User: The target is toxin HigB-2.

Target sequence: MIFIETSVFTREIKDLLPDEEYRMLQTAMMFRPDAGDIIRGGGGLRKIRWTLPGRGKRGALRVIYYWDPPETIYMLLPYKKTDQDDLTPEQLKFLRNMVKEWLI

Starting nanobody, numbered sequentially along the chain: QWQLVESGGGLVQAGGSLRLSCTASGFTLIDDAVAWYRQTAGNEREWVAFILENGLAEYAKSVKGRFTISRDNAKNTVYLQMNSLKPEDTAVYYCATARRLRSGVIRTHWGQGTPVTVSS

All structures and binding outcomes here are computational estimates, and none has been measured.

How does the binder with Asp32→Tyr and Arg100→Gln compare with this starting template?

Expert: It is predicted to bind about as well, so the template stays. In CDR3, Gln100 keeps arginine's packing against target Arg23 and its hydrogen bond to target Gln26. It loses a salt bridge to target Asp19 but also removes a positive charge beside Arg23, and these effects may cancel. Neither residue at CDR1 position 32 makes steady contact.

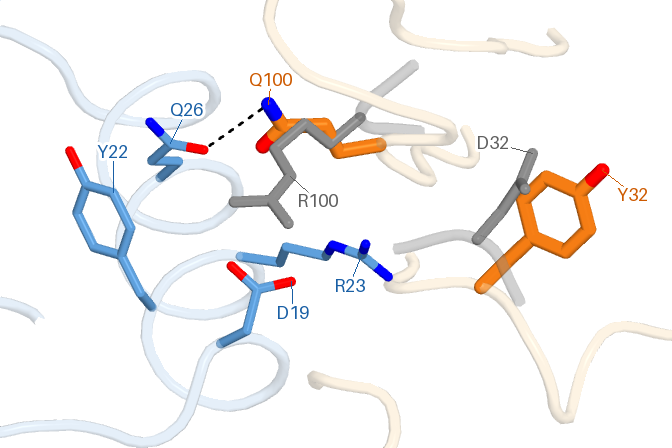
Arg100→Gln and Asp32→Tyr, with old side chains in gray, new ones in orange, and target Asp19, Tyr22, Arg23 and Gln26 in blue. Throughout, dashed lines are the polar contacts of just the one model drawn; only those that persist from model to model count as bonds in the text.

User: Could Ala35→Phe give the binder a tighter hold?

Expert: No, the predicted hold is far looser, and the change is dropped. Ala35 in CDR1 lies against target Phe31. The variant has no reliable modelled pose, so its contacts are unknown, but a rigid aromatic ring may not fit there.

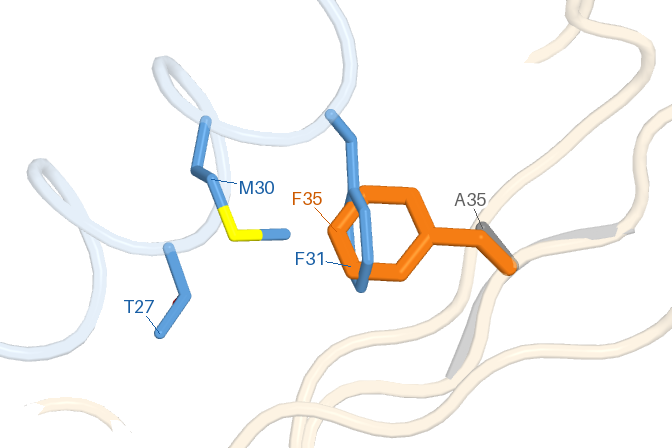
Ala35→Phe laid onto the template's pose, with target Thr27, Met30 and Phe31.

User: Is the variant with Leu52→Tyr and Arg100→Ser worth pursuing?

Expert: Yes, it is predicted to bind better and becomes the template. Leu52 in CDR2 only grazes the target, whereas tyrosine rests against target Met24, Thr27 and Pro53 and hydrogen-bonds to the Met24 backbone. Binder Glu58 gains contact with Pro53, while binder Asn54 leaves Met24. Ser100 keeps none of arginine's steady contacts. The ring plausibly fills the site better, though this trial cannot separate the two changes.

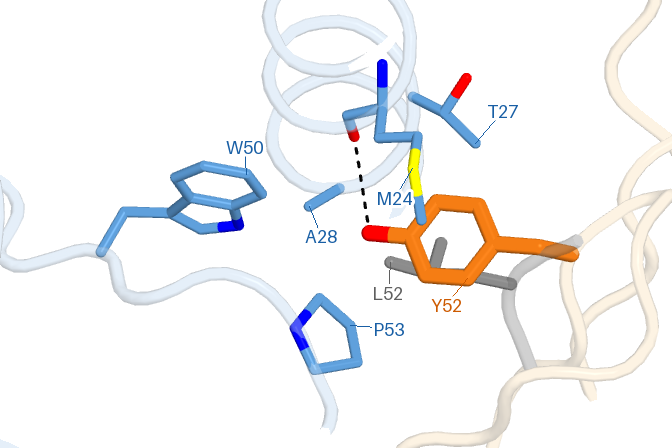
Leu52→Tyr with target Met24, Thr27, Ala28, Trp50 and Pro53.

User: Do Gly104→Pro and Thr108→Ser leave binding intact?

Expert: No, they severely impair predicted binding, so neither is kept. In the template's CDR3, Gly104 forms a backbone hydrogen bond with Phe3 on a target strand, and Thr108 touches target Met30. The variant cannot be placed with confidence. Proline lacks an amide hydrogen and restricts the backbone, which could disrupt that pairing, but the serine may also contribute.

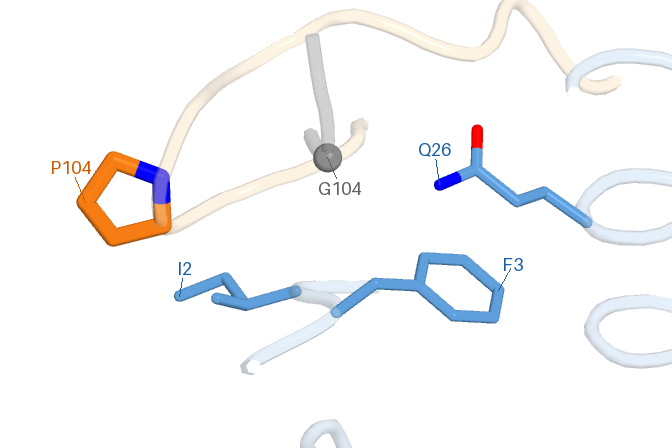
Gly104→Pro laid onto the template's pose, with target Ile2, Phe3 and Gln26.

User: Describe how the Ala33→Thr variant binds compared with the template.

Expert: It is expected to bind more weakly, so alanine stays. In CDR1, Thr33 retains the contact with target Phe31 and adds packing and a hydrogen bond with target Thr27. However, binder Phe50 loses Phe31, and binder Tyr52 trades Thr27 and its hydrogen bond to target Met24 for contacts with target Ala28 and Trp50. The branched side chain seems to unsettle its neighbours, outweighing its own gains.

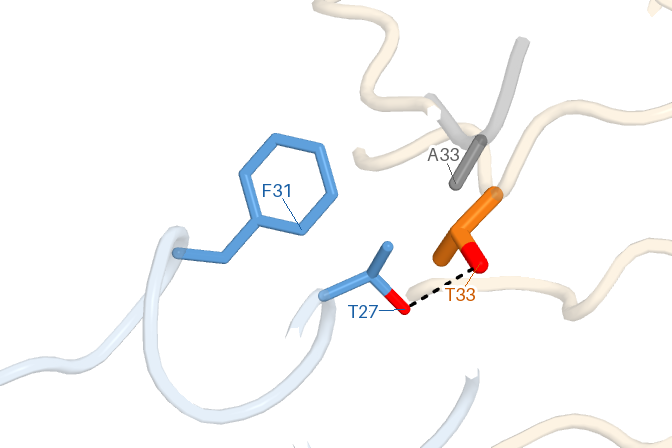
Ala33→Thr with target Thr27 and Phe31.

User: Could Leu56→Gln with Ala98→Asn tighten the hold?

Expert: No, the computed hold is much looser, and the template stands. Leu56 in CDR2 normally meets target Pro53, and Ala98 in CDR3 meets target Phe31. No dependable pose emerges for the variant. Both changes put polar amides at nonpolar contacts, so either could be responsible.

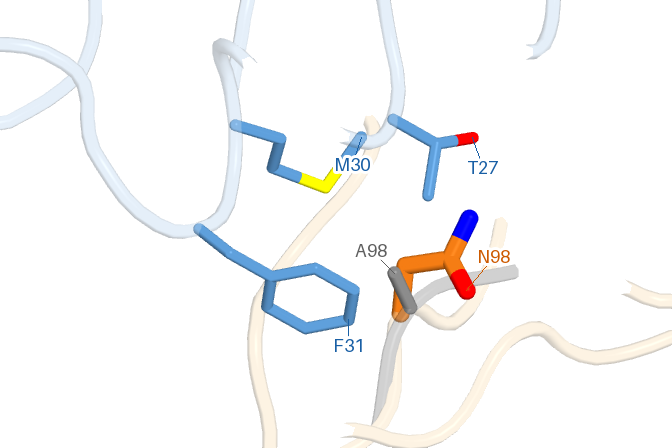
Ala98→Asn with target Thr27, Met30 and Phe31.

User: Is the Ala98→Leu variant worth pursuing for binding?

Expert: No, it is predicted to bind far worse and is set aside. Alanine's methyl group sits against target Phe31, while the leucine variant has no trustworthy pose. Because leucine is also hydrophobic, a shortage of room is the likely problem.

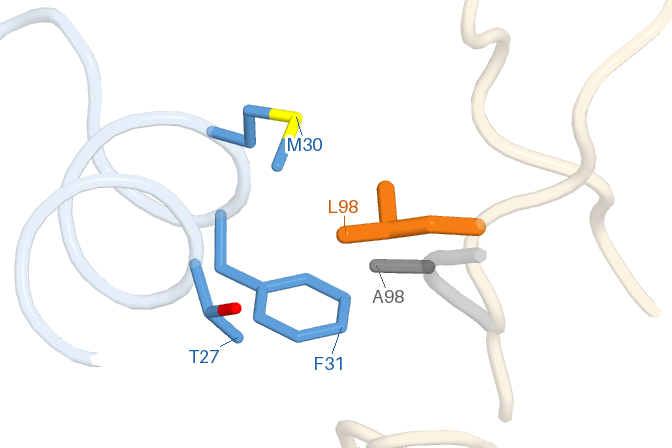
Ala98→Leu with target Thr27, Met30 and Phe31.

User: Does Gly104→Asn leave binding intact?

Expert: Yes, predicted binding is essentially untouched, and the template keeps glycine. Asparagine preserves the backbone pairing with target Phe3, packs against that residue, and adds hydrogen bonds to its backbone and to target Glu5 and Gln26. These bring no clear benefit, perhaps because they only replace bonds to water.

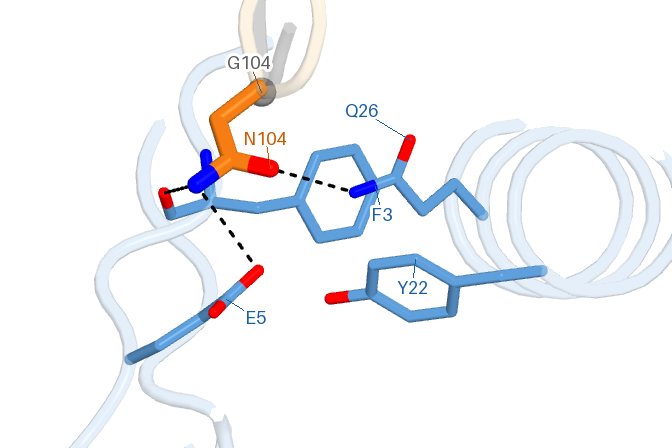
Gly104→Asn with target Phe3, Glu5, Tyr22 and Gln26.

User: How does the Ile106→Trp variant compare with the template?

Expert: It is modelled as binding more tightly and becomes the new template. Ile106 in CDR3 pairs with the backbone of target Met1 and touches target Phe3, Gln26 and Met30. Tryptophan keeps all of this, extends its packing to target Met1, Arg23 and Thr27, and hydrogen-bonds to Gln26. Binder Tyr52 loses its hydrogen bond to target Met24, and binder Thr108 leaves Met30. A broad ring appears to suit this surface between strand and helix.

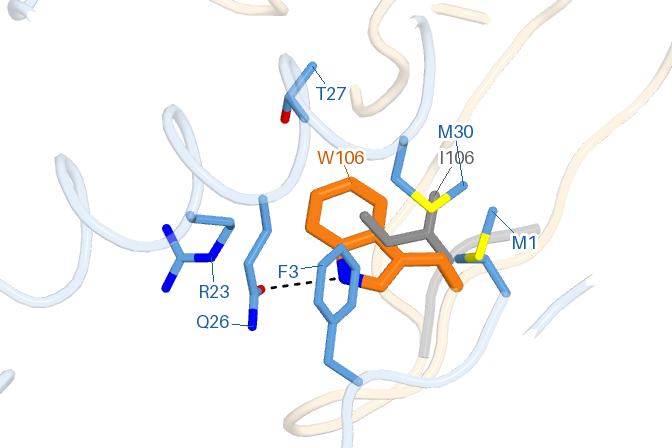
Ile106→Trp with target Met1, Phe3, Arg23, Gln26, Thr27 and Met30.

User: Could Ala35→Lys and Tyr52→His give a tighter hold?

Expert: No, a far looser hold is predicted, and both are dropped. The template has Ala35 against target Phe31 and Tyr52 across target Met24, Thr27 and Pro53, but the variant's placement is uncertain. Lysine may bury a charge beside Phe31, and histidine may cover less surface than tyrosine. Their separate effects are unknown.

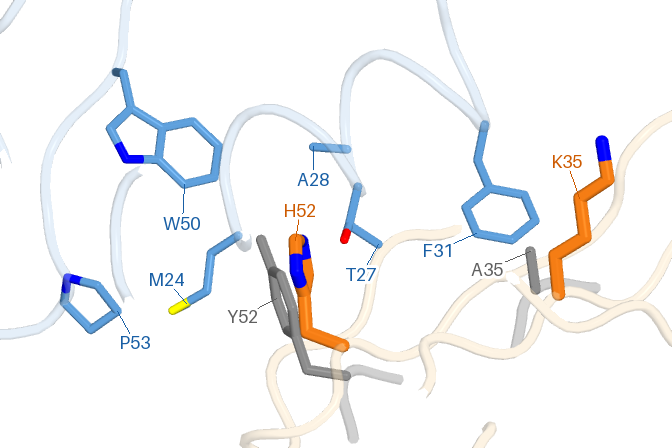
Tyr52→His and Ala35→Lys with target Met24, Thr27, Ala28, Phe31, Trp50 and Pro53.

User: Is Ser100→Arg worth pursuing?

Expert: Not for binding, which is predicted to be about the same, so serine stays. Ser100 only brushes target Arg23. Arginine packs against it and restores the salt bridge to target Asp19, but again brings two positive charges together. As in the first trial, attraction and repulsion may offset each other.

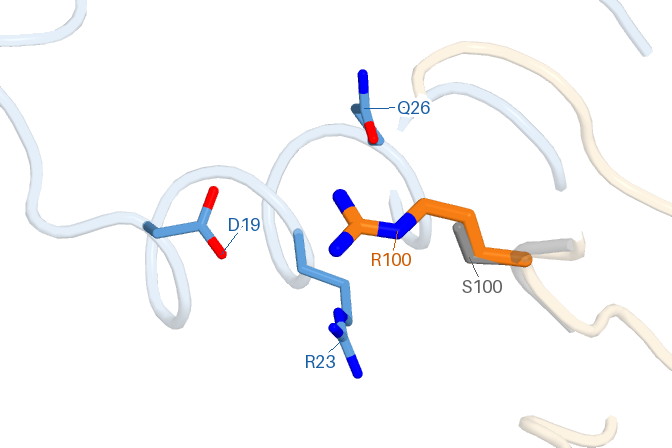
Ser100→Arg with target Asp19, Arg23 and Gln26.

User: Do Tyr52→Leu and Gly104→Glu leave binding intact?

Expert: No, computed binding is greatly impaired, and the template is unchanged. Leu52 touches target Ala28 and Trp50 in place of Met24, Thr27 and Pro53. Binder Trp106 also loses its hydrogen bond to target Gln26 and its contact with Thr27. Glu104 keeps the backbone bond to target Phe3, which makes the missing tyrosine a plausible cause, although a cost from the new negative charge cannot be excluded.

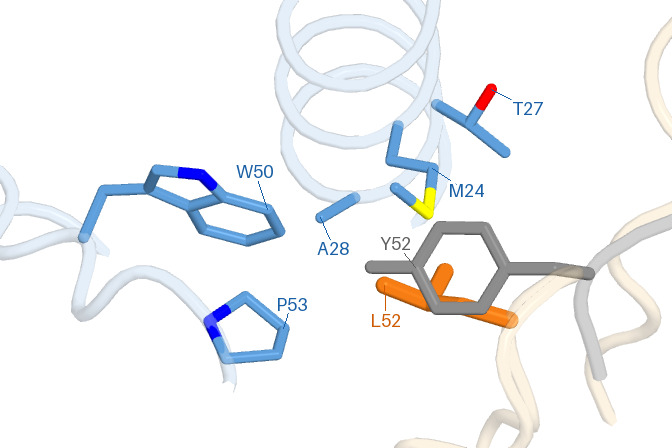
Tyr52→Leu with target Met24, Thr27, Ala28, Trp50 and Pro53.

User: Describe how the Ala98→Asp variant binds relative to the template.

Expert: It is expected to bind far more weakly, so alanine remains. Position 98 exchanges its contact with target Phe31 for one with target Met30. Binder Tyr52 regains its hydrogen bond to target Met24, but binder Trp106 loses target Gln26 and Thr27. Burying a carboxylate is probably costly, and together with the asparagine and leucine variants, this suggests that the site needs something both small and nonpolar.

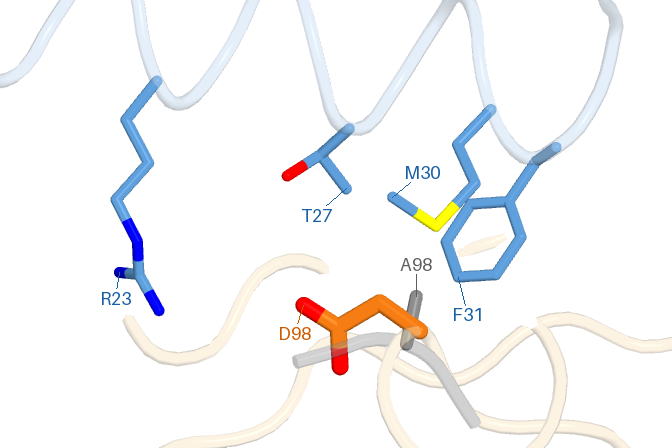
Ala98→Asp with target Arg23, Thr27, Met30 and Phe31.

User: Could Thr28→Ser with Trp106→Phe strengthen the hold?

Expert: No, the predicted hold stays similar, and the template is retained. Neither residue at CDR1 position 28 steadily touches the target. Phe106 keeps the backbone bond to target Met1 and the packing against target Phe3, Gln26 and Met30, but lacks tryptophan's other contacts, so those may be dispensable. An aromatic ring may be what counts, although isoleucine touches the same residues as phenylalanine, so the contacts alone do not explain this result.

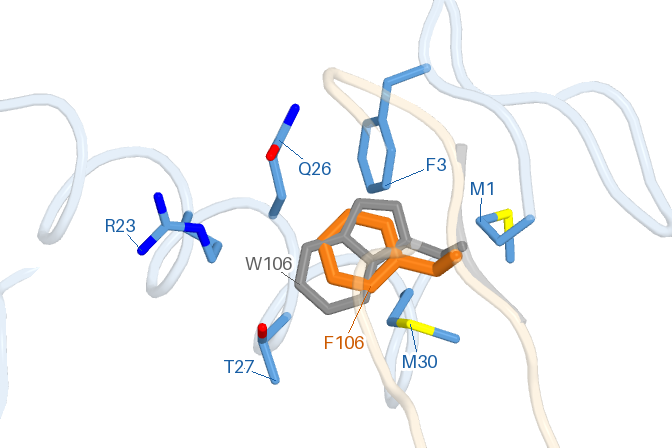
Trp106→Phe with target Met1, Phe3, Arg23, Gln26, Thr27 and Met30.

User: Is the Ala35→Leu variant worth pursuing?

Expert: Not for binding, which is computed to be roughly unchanged, so alanine is kept. Leucine still meets target Phe31, though binder Tyr37 loses its packing and hydrogen bond there. Gains elsewhere may compensate, including a salt bridge from binder Glu53 to target Arg23. Position 35 thus seems to accommodate a larger aliphatic side chain more easily than a rigid phenyl ring.

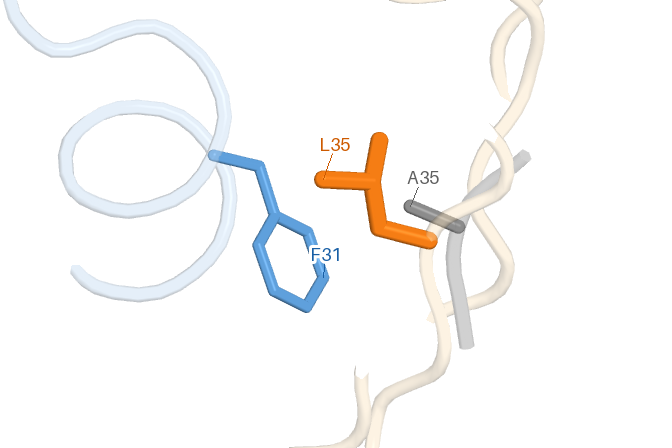
Ala35→Leu with target Phe31.

User: Do Leu56→Ile and Ser103→Arg leave binding intact?

Expert: Yes, and they improve predicted binding, so both enter the template. Ile56 touches target Pro53 just as leucine does. In CDR3, Ser103 has no lasting contact, whereas arginine forms salt bridges with target Glu5 and Asp19 and lies against target Tyr22. Pairing with this acidic patch is the likelier source of the gain, though neither change is tried alone.

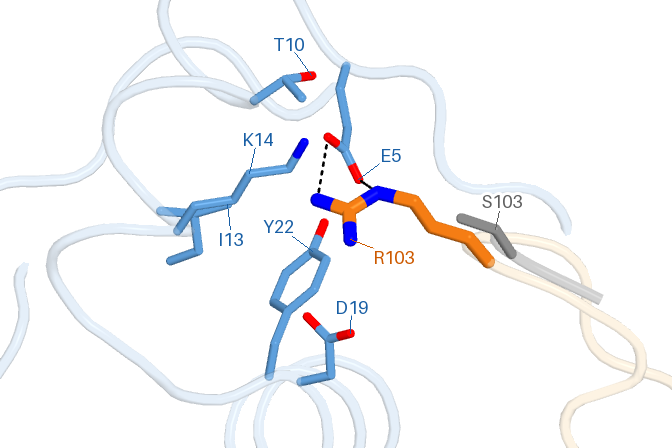
Ser103→Arg with target Glu5, Thr10, Ile13, Lys14, Asp19 and Tyr22.

User: Which design ranks highest overall?

Expert: It is the one carrying Leu52→Tyr, Leu56→Ile, Arg100→Ser, Ser103→Arg and Ile106→Trp. It is predicted to bind far better than the start, with moderate confidence in the modelled interface.

Its sequence is: QWQLVESGGGLVQAGGSLRLSCTASGFTLIDDAVAWYRQTAGNEREWVAFIYENGIAEYAKSVKGRFTISRDNAKNTVYLQMNSLKPEDTAVYYCATARSLRRGVWRTHWGQGTPVTVSS

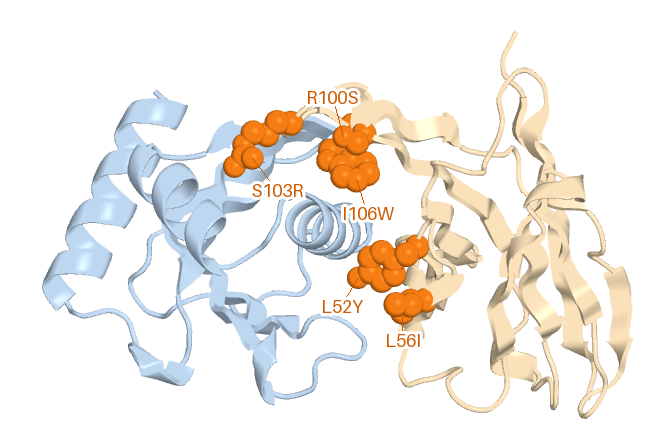
The whole final complex, with the target in pale blue, the binder in pale orange and the side chains that differ from the start as orange spheres.

User: What does this target want from a binder?

Expert: The predictions favor a close nonpolar fit around target Phe31, formed by the binder's small Ala33, Ala35 and Ala98 and aromatic Tyr37 and Phe50. They also favor an aromatic ring at binder position 106, against target Phe3, Gln26 and Met30, with the backbones of binder residues 104 and 106 paired to the target's first strand. On the evidence of paired changes, they prefer tyrosine at 52 across target Met24, Thr27 and Pro53, an aliphatic residue at 56, and arginine at 103 facing target Glu5 and Asp19.

In the binder, they argue against larger or charged residues at 98, threonine at 33 and phenylalanine at 35, and less certainly against lysine at 35 and proline or glutamate at 104. Position 100 is tolerant, and extra polar contacts there or at 104 do not by themselves improve predicted binding.